Target, a PAAR motif-containing protein from Pseudomonas (possibly one domain of it): MLLGSRNSMTTDLPRYNNEVSSEYLRIFDHPELTQKTAHPAIGIYRVATQGSRSRQGGVIDGASSSMSFRIEDGSQVTFLTAAQVGDRVTYPDGRSAHIVTGAGDCNGNIALVGSRLSNGDEIIDTLFSGSCIVAYEGKPMHEDFLPGVPQQANKSA
Starting binder, an 84-residue minibinder: GFHYNIFFPPKMGDKTFVFHLKNGKIKPYLVKDGRLVPNTDPDFTYTEEQIDEFIKSFHLDENGKKVQIILDEEKERKNREKRQ

Co-folded model of the target and the binder:
Amino acid sequence: MLLGSRNSMTTDLPRYNNEVSSEYLRIFDHPELTQKTAHPAIGIYRVATQGSRSRQGGVIDGASSSMSFRIEDGSQVTFLTAAQVGDRVTYPDGRSAHIVTGAGDCNGNIALVGSRLSNGDEIIDTLFSGSCIVAYEGKPMHEDFLPGVPQQANKSA
Amino acid sequence: GFHYNIFFPPKMGDKTFVFHLKNGKIKPYLVKDGRLVPNTDPDFTYTEEQIDEFIKSFHLDENGKKVQIILDEEKERKNREKRQ
């Protein structure tokens, strides 16, 4: 059981990297973005990529969106593709699932940290933290942005 | 076209920017006093073409790594056809 260990630490759990400080959120409180009203940023949703993990131990291994990132880290170059709704998630035991919720059609159905999977699982991290969608208080997302998808068909979205 | 509403908060030199990809266009904002300001600051008067060249070449992510954003229009068109 790795959860709750007081040893060192952070390598035992995937980081849920949508959690950010209030100070970080404040950079998105620009009047043009908030339509010159008091609609503060209240959260972010980071883009999920090839290699993103799910809560139950799956990994996105078929990311196929039109958005990708070329990342240089010293002499290393990594290419990461952002995932989208429909992309495959594969588990160590050979099971697979696919992504069923994302950022909505207006965002290319890009998968996010928080995207739900066909088996009830959820994407919980990303390998590229440099892109996000911002939620603002009092400004609901479009109905197809991460709609609720319970296992037994919820009627609201 | 691309209809994303996605932010990229990179650093470029000693200035901090956030790039906002929206409706197929990228808009740069400077971070000044912990807040975004539009690219109309007298000390930063780059044209839209110059900003596009900065974005296409490279920018730094939150961790100081160089990143190039790649948007494949033909792949997006094919993806939208599959979605109907």

Every structure and outcome described here is a model's prediction; none has been measured.

PAAR proteins are best known for capping the tip of the type VI secretion spike. The site on this one combines three surfaces. A helical patch offers Tyr24, Ile27, Phe28 and Leu33. Two strands, Met67 to Asp73 and Ser131 to Val134, expose backbone edges along with side chains. Loops around Ser64 to Ser66 and Asp105 to Ile110 add polar and charged groups.

The starting binder meets this site with its first strand (residues 6 to 9), whose Phe7 pairs through its backbone with target Cys132, and with strand 7 (residues 65 to 72), which pairs with the target's Ser66 to Glu72 edge. The helix that follows brings Lys75, Glu76, Asn79, Arg80 and Arg83 to the polar loops. Each design below is compared with the parent sequence, meaning the best design so far.

## Design 1: positions 4, 9 and 10

Incorporating tyrosine 4 to phenylalanine, proline 9 to leucine and proline 10 to leucine is predicted to boost affinity by a large margin. In the loop before strand 1, Tyr4 touches only target Asn107; Phe4 also reaches Met67 and Gly108. Pro9 rests against Gly130, whereas Leu9 forms a backbone hydrogen bond with Gly130 and meets Tyr24. Leu10 just grazes Phe128. One likely reason is that proline lacks the backbone NH that strand pairing uses. All three mutations carry forward together, so their shares can't be separated.

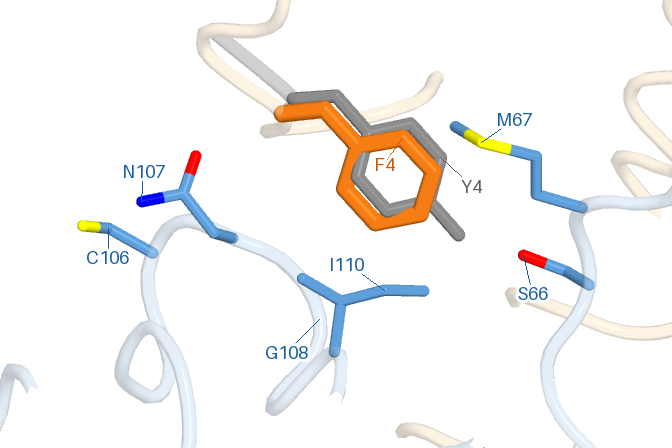
Tyrosine 4 to phenylalanine, old side chain gray and new one orange, with target residues including Met67, Asn107 and Gly108 in blue. These views use one predicted model apiece and draw its polar contacts as dashes; the text counts only contacts that most of the models share.

## Design 2: positions 7, 35 and 67

The variant with phenylalanine 7 to alanine, arginine 35 to alanine and valine 67 to lysine shows much reduced predicted binding to the target. In strand 1, Phe7 sits against target Phe28 and Val134; Ala7 keeps Phe28 and the backbone pairing with Cys132 but loses Val134. Arg35 has little contact to lose, and Lys67 still meets Phe128. Alanine is probably too small to fill the space at position 7. The parent sequence stays.

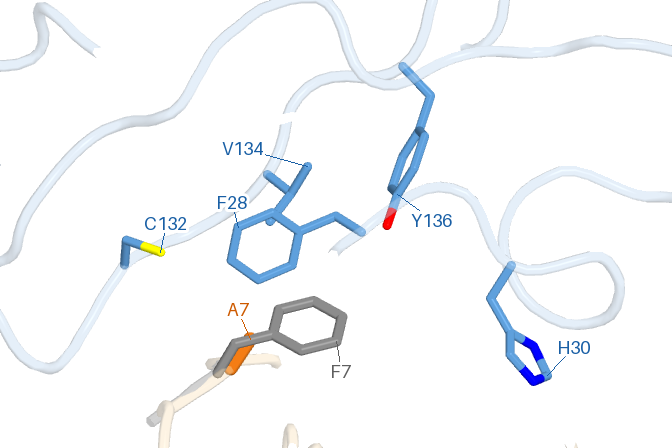
Phenylalanine 7 to alanine, near target Phe28, Cys132 and Val134.

## Design 3: positions 8, 21, 35 and 83

If the binder takes on phenylalanine 8 to methionine, leucine 21 to methionine, arginine 35 to aspartate and arginine 83 to tyrosine, its predicted engagement with the target will likely be badly impaired. On strand 1, Phe8 touches target Met67 and Ser131, and Met8 keeps only Ser131. On the helix, Arg83 has a salt bridge with Asp105 that an uncharged tyrosine cannot replace, which may account for part of the drop. Positions 21 and 35 make only faint contact. None of these mutations is kept.

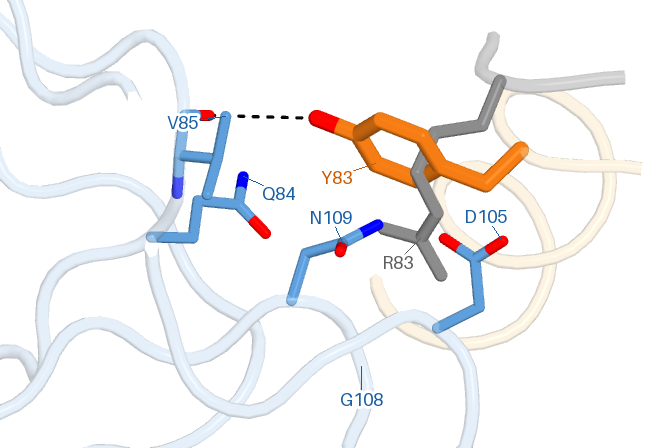
Arginine 83 to tyrosine, near target Asp105, Gly108 and Asn109.

## Design 4: positions 7, 36, 70 and 76

Incorporating phenylalanine 7 to histidine, leucine 36 to asparagine, isoleucine 70 to alanine and glutamate 76 to valine is predicted to reduce affinity greatly. His7 retains every contact of Phe7. Leu36, on strand 4, lies against target Ile27 and His30; Asn36 instead hydrogen-bonds to the backbone of Ile27 and Asp29. Ala70 gives up Phe79, and Val76 gives up the hydrogen bond to Ser66. Polar groups probably suit the greasy helical patch poorly, though four mutations arrive at once. The parent sequence stands.

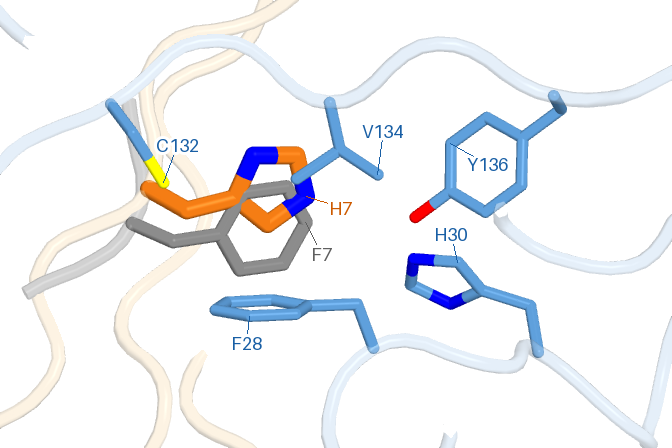
Phenylalanine 7 to histidine, near target Phe28, Cys132 and Val134.

## Design 5: positions 62, 66 and 72

The variant with glutamate 62 to tyrosine, lysine 66 to glutamate and aspartate 72 to alanine shows far weaker predicted binding to the target. The modelled binder shifts in its site. In the parent sequence, Glu62 contacts target Ser129, while Lys66 and Asp72 on strand 7 pair through their backbones with Glu72 and Ser66. All three positions lose their contacts. Placing Glu66 beside the target's Glu72 probably brings like charges together, but the shift clouds any assignment. These mutations are dropped.

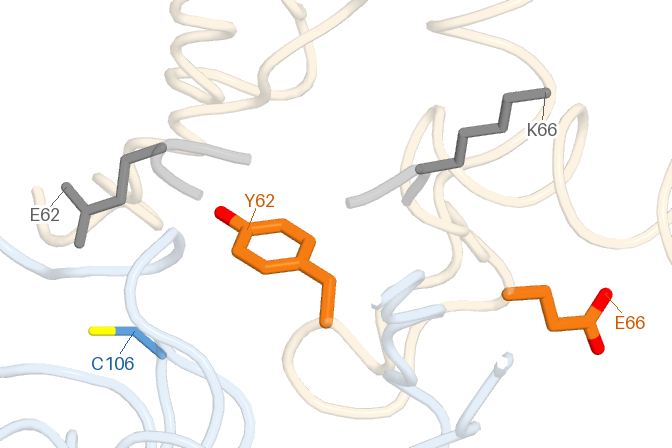
Glutamate 62 to tyrosine and lysine 66 to glutamate, with the old binder laid onto the new pose near target Cys106.

## Design 6: positions 7, 54 and 57

If the binder takes on phenylalanine 7 to leucine, phenylalanine 54 to aspartate and serine 57 to isoleucine, its predicted engagement with the target will likely be enhanced. Leu7 keeps target Phe28, Val134 and the backbone pairing with Cys132, and adds Leu33. Positions 54 and 57 touch nothing on the target before or after. A medium-sized greasy side chain seems to suit the spot at position 7, although the two distant mutations may also contribute. All three join the parent sequence.

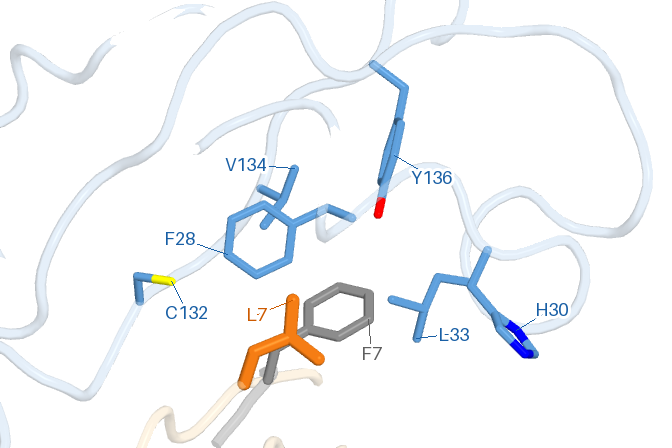
Phenylalanine 7 to leucine, near target Phe28, Leu33, Cys132 and Val134.

## Design 7: positions 8, 9 and 72

Incorporating phenylalanine 8 to methionine, leucine 9 to phenylalanine and aspartate 72 to valine is predicted to reduce affinity sharply. Phe8 now spans target Met67, Phe69, Phe128 and Ser131; Met8 keeps only Ser131. Phe9 preserves all of Leu9's contacts, and Val72 keeps the backbone pairing with Ser66. Nearby, Lys75 loses its hydrogen bond to the Ser65 backbone. The lost aromatic surface at position 8 is the likeliest cause, but it isn't isolated. The parent sequence is unchanged.

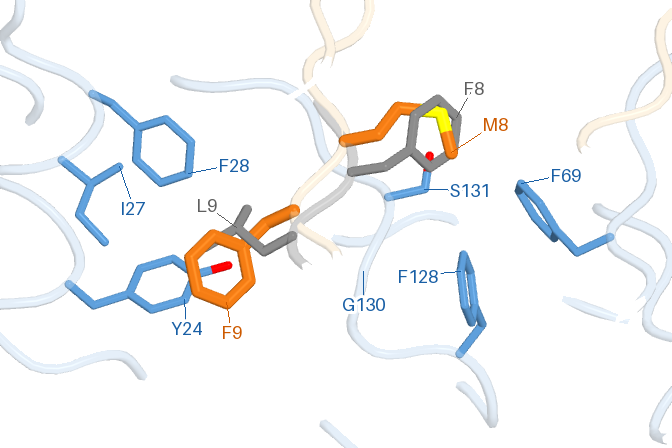
Leucine 9 to phenylalanine and phenylalanine 8 to methionine, near target Tyr24, Phe28, Phe69, Phe128 and Ser131.

## Design 8: positions 7, 29 and 79

The variant with leucine 7 to arginine, tyrosine 29 to lysine and asparagine 79 to tryptophan shows strongly reduced predicted binding to the target. Arg7 keeps Phe28 and the Cys132 pairing but loses Leu33 and Val134. Lys29 no longer meets His30. On the helix, Trp79 loses Asn79's hydrogen bonds to Gln84 and the Ser64 backbone. A positive charge among greasy target residues is probably costly. Nothing here carries forward.

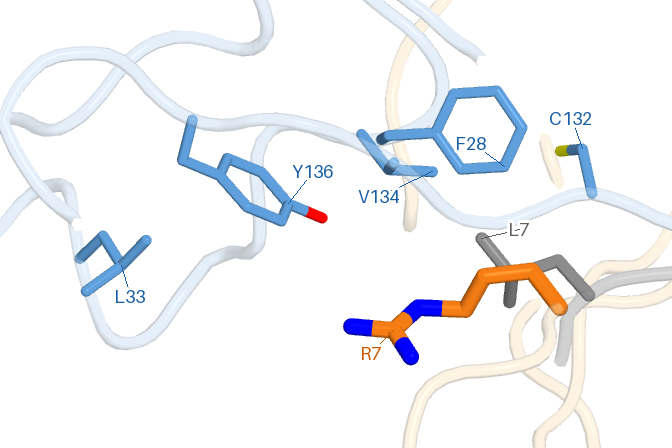
Leucine 7 to arginine, near target Phe28, Leu33, Cys132 and Val134.

## Design 9: positions 8, 36 and 71

If the binder takes on phenylalanine 8 to leucine, leucine 36 to glutamate and leucine 71 to phenylalanine, its predicted engagement with the target will likely be severely impaired. Leu8 loses Phe8's contacts with Met67, Phe69, Phe128 and Ser131. Glu36 gives up Ile27 and His30, keeping only a trace of Leu33, while Phe71 still covers Met67. Less bulk at position 8 and a charge facing a greasy patch at position 36 could both hurt. The parent sequence remains.

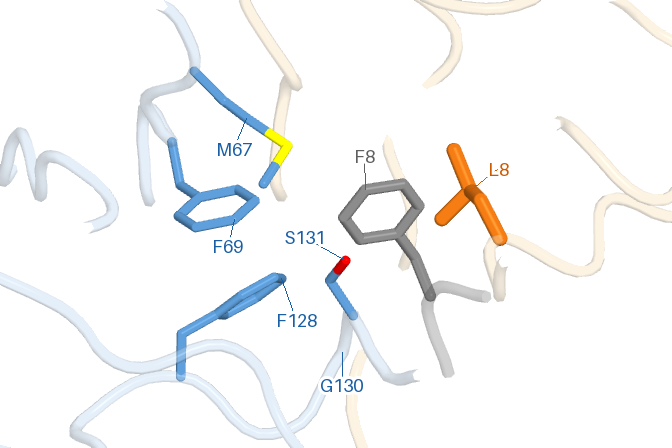
Phenylalanine 8 to leucine, near target Met67, Phe69, Phe128 and Ser131.

## Design 10: positions 69, 76 and 79

Incorporating isoleucine 69 to tryptophan, glutamate 76 to aspartate and asparagine 79 to serine is predicted to reduce affinity by a large margin. In the parent sequence, Ile69 on strand 7 covers target Phe69, Glu76 hydrogen-bonds to Ser66, and Asn79 bonds to Gln84 and the Ser64 backbone. The model finds no reliable placement for the new binder, so there are no new contacts to compare. Tryptophan may be too large for position 69, but that is a guess. The mutations are set aside.

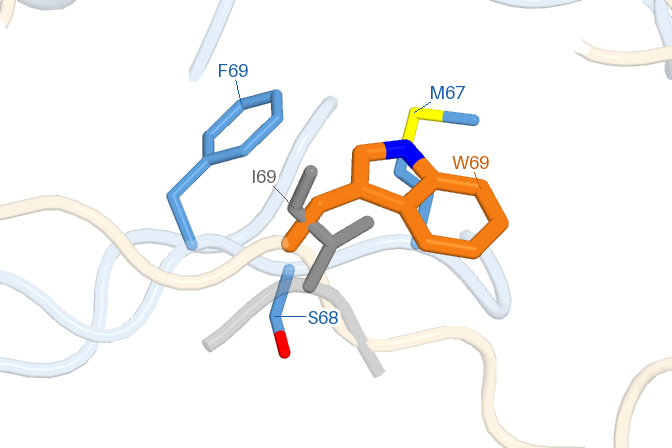
Isoleucine 69 to tryptophan, near target Met67, Ser68 and Phe69.

## Design 11: positions 11, 12 and 36

The variant with lysine 11 to leucine, methionine 12 to tryptophan and leucine 36 to methionine shows plainly reduced predicted binding to the target. Positions 11 and 12 do not contact the target in either version. Met36 gains a backbone hydrogen bond with Ile27 and touches Phe28 and Pro31, but loses Leu33, as do Leu7 and His20. That weaker hold on Leu33 may outweigh the gains. The parent sequence stays in place.

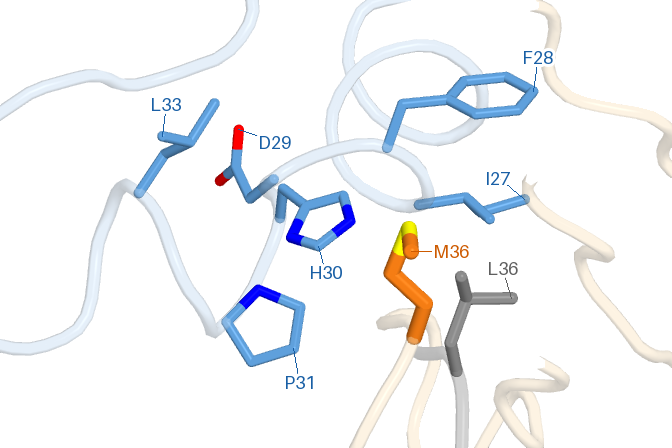
Leucine 36 to methionine, near target Ile27, Phe28, His30, Pro31 and Leu33.

## Design 12: positions 55, 62, 68 and 70

If the binder takes on isoleucine 55 to valine, glutamate 62 to tyrosine, glutamine 68 to aspartate and isoleucine 70 to lysine, its predicted engagement with the target will likely be enhanced. Positions 55 and 62 have no target contact before or after. On strand 7, Asp68 keeps the backbone pairing with Arg70 and adds a salt bridge to it; Lys70 keeps its pairing with Ser68. Opposite charges at position 68 offer the clearest explanation, though not an isolated one. All four mutations enter the parent sequence.

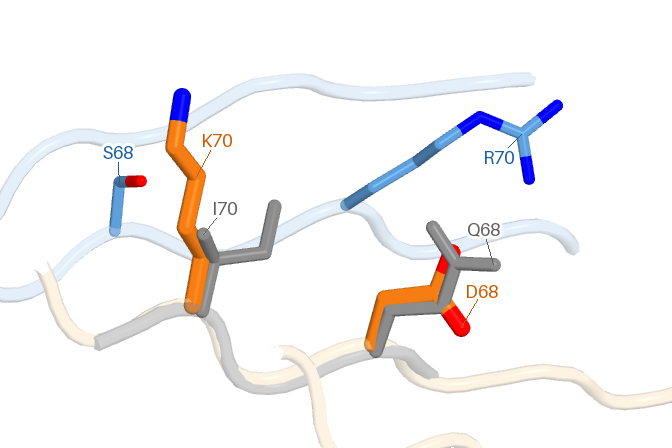
Glutamine 68 to aspartate and isoleucine 70 to lysine, near target Ser68 and Arg70.

## Design 13: positions 7, 8, 9 and 72

Incorporating leucine 7 to isoleucine, phenylalanine 8 to tyrosine, leucine 9 to isoleucine and aspartate 72 to arginine is predicted to reduce affinity, a plain drop. Ile7 matches Leu7 contact for contact. Tyr8 exchanges target Phe128 for Met67, and Ile9 loses Tyr24 and Ile27. Arg72 keeps its pairing with Ser66, but neighboring Lys75 loses its bond to the Ser65 backbone. Tyrosine's added polarity may fit poorly beside Phe128. The parent sequence holds.

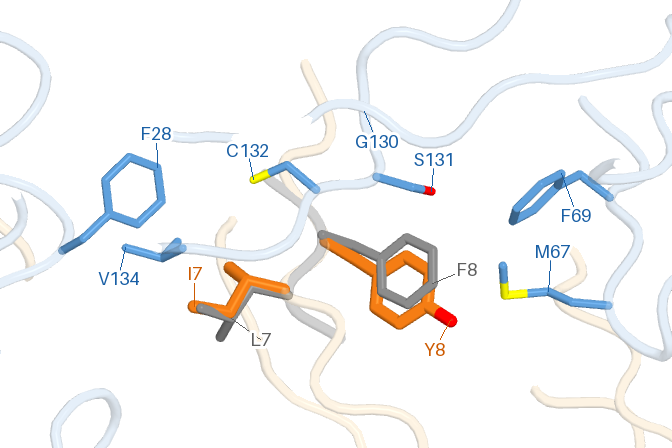
Leucine 7 to isoleucine and phenylalanine 8 to tyrosine, near target Phe28, Phe69, Ser131, Cys132 and Val134.

## Design 14: positions 31, 64 and 67

The variant with valine 31 to leucine, glycine 64 to tyrosine and valine 67 to tyrosine shows heavily reduced predicted binding to the target. Leu31 still meets Ile27, and Tyr67 gains firmer contact with Ile71 and Phe128. Tyr64, in the loop before strand 7, loses Gly64's light touch on Glu72 to Gly74. Those contacts do not explain so large a drop. No mutation is retained.

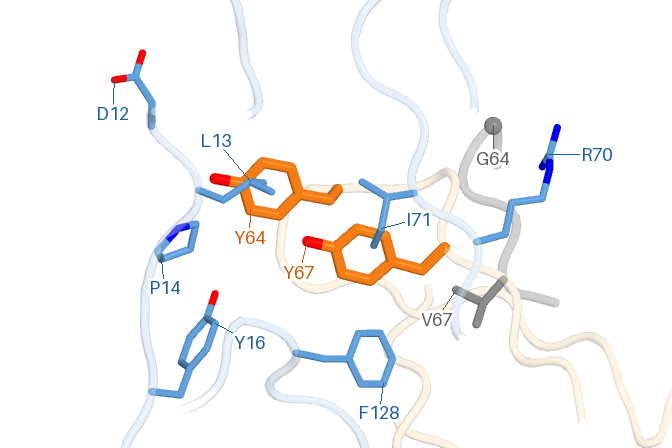
Valine 67 to tyrosine and glycine 64 to tyrosine, near target Tyr16, Arg70, Ile71 and Phe128.

## Design 15: positions 6, 20, 75 and 76

If the binder takes on isoleucine 6 to tryptophan, histidine 20 to tyrosine, lysine 75 to serine and glutamate 76 to histidine, its predicted engagement with the target will likely be greatly impaired. Trp6 gains Val47, Ile110 and Ile133, and Tyr20 keeps Leu33. On the helix, Ser75 loses Ser64, Ser65 and a backbone bond, and His76 loses its bond to Ser66. Shorter reach at position 75 may matter more than the new greasy contacts. The parent sequence is kept.

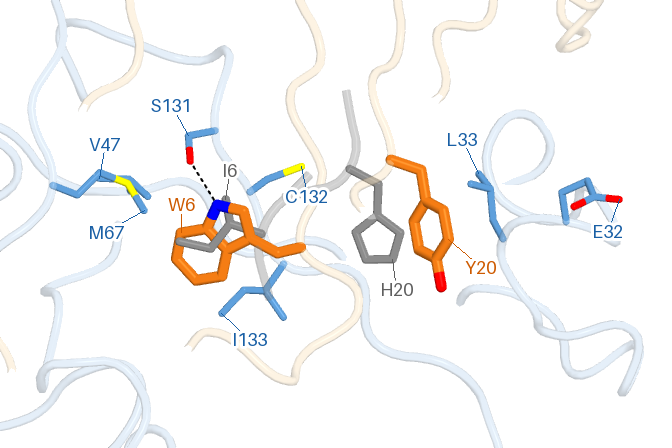
Isoleucine 6 to tryptophan and histidine 20 to tyrosine, near target Leu33, Val47, Met67 and Ile133.

## Design 16: positions 36, 69 and 75

Incorporating leucine 36 to tyrosine, isoleucine 69 to phenylalanine and lysine 75 to arginine is predicted to reduce affinity, again plainly. Tyr36 pairs with the Ile27 backbone and meets Phe28 and Pro31, but loses His30 and Leu33. Phe69 still covers Phe69 of the target. Arg75 keeps its charge yet loses Ser64 and the bond to the Ser65 backbone. Tyrosine's bulk may disturb the Leu33 contacts, since Leu7 and His20 lose theirs too. The mutations are not adopted.

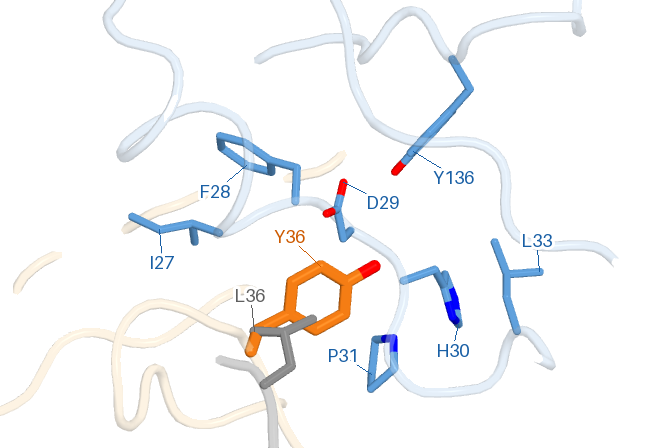
Leucine 36 to tyrosine, near target Ile27, Phe28, His30, Pro31 and Leu33.

## Design 17: positions 7, 66 and 68

The variant with leucine 7 to phenylalanine, lysine 66 to asparagine and aspartate 68 to glutamate shows essentially unchanged predicted binding to the target. Phe7 loses Leu33 but keeps Phe28, Val134 and the Cys132 pairing. Asn66 adds a hydrogen bond to Arg70, while Glu68 loses the salt bridge to that same residue. These small exchanges may cancel out. Without a gain, the parent sequence stays.

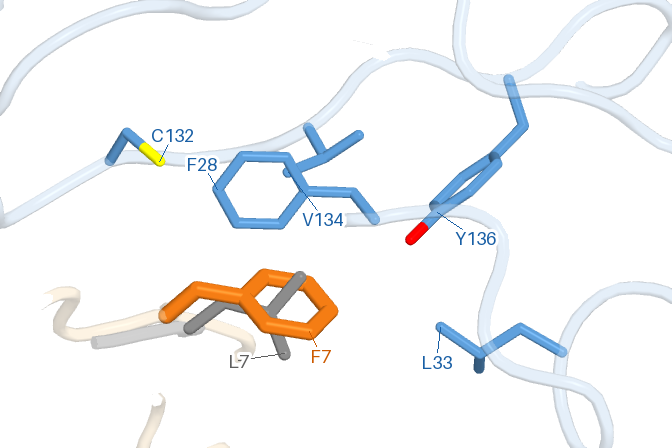
Leucine 7 to phenylalanine, near target Phe28, Leu33, Cys132 and Val134.

## Design 18: positions 4, 34, 80 and 83

If the binder takes on phenylalanine 4 to tyrosine, glycine 34 to valine, arginine 80 to asparagine and arginine 83 to glutamine, its predicted engagement with the target will likely be impaired, to a plain degree. Tyr4 gains a hydrogen bond to Ser66 but loses Gly108. Val34 changes little. Asn80 and Gln83 lose all contact, including both salt bridges with Asp105. Removing two positive charges opposite an acidic residue is the likeliest reason. The parent sequence is not replaced.

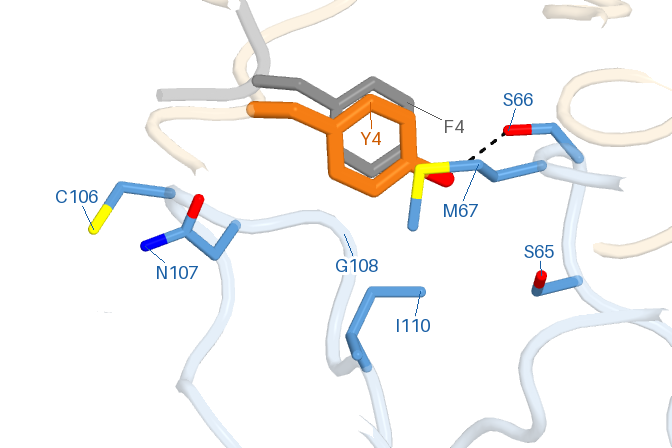
Phenylalanine 4 to tyrosine, near target Ser66, Met67, Asn107, Gly108 and Ile110.

## The best design

The best design overall is the one from design 12, carrying the mutations of designs 1, 6 and 12. It is predicted to bind far better than the starting binder, through a confidently modelled interface.

Final binder: GFHFNILFLLKMGDKTFVFHLKNGKIKPYLVKDGRLVPNTDPDFTYTEEQIDEDVKIFHLDYNGKKVDIKLDEEKERKNREKRQ

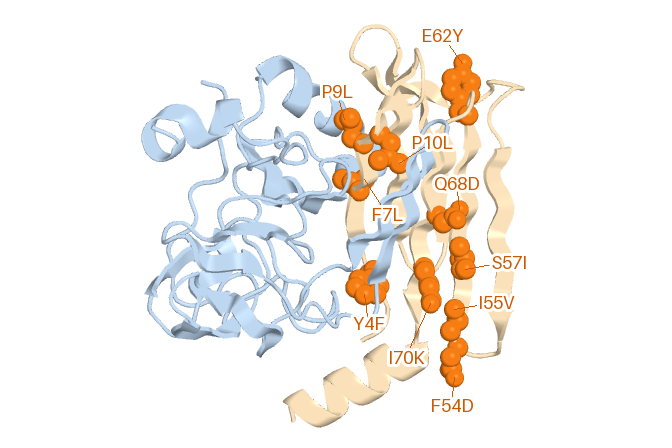
The whole final complex, target pale blue and binder pale orange, with side chains that differ from the start shown as orange spheres.

## What this target wants from a binder

The predictions favor a greasy first strand. Position 7 does best with leucine, and phenylalanine comes out about even in design 17; alanine, histidine, arginine and isoleucine all appear in weaker designs. Position 8 favors phenylalanine over methionine, leucine or tyrosine, and position 9 favors leucine. Phenylalanine at position 4 and leucine at position 36 also look worth keeping, the latter against Ile27, His30 and Leu33.

On strand 7, backbone pairing with the target's edge is the foundation. An acidic residue at position 68 suits target Arg70, and isoleucine at 69 looks safer than a larger aromatic. Position 70 accepts lysine, while aspartate at 72 is best left alone.

The helix needs polar and charged side chains: lysine 75, glutamate 76 and asparagine 79 for the serine loop and Gln84, and arginines 80 and 83 for Asp105.

What to avoid is charge against the helical patch, lost bulk at position 8, and lost positive charge opposite Asp105. Extra contacts alone are no guarantee, as tyrosine 67 and tryptophan 6 show. Since every design combines several mutations, these preferences are leads for single-mutation tests, not settled rules.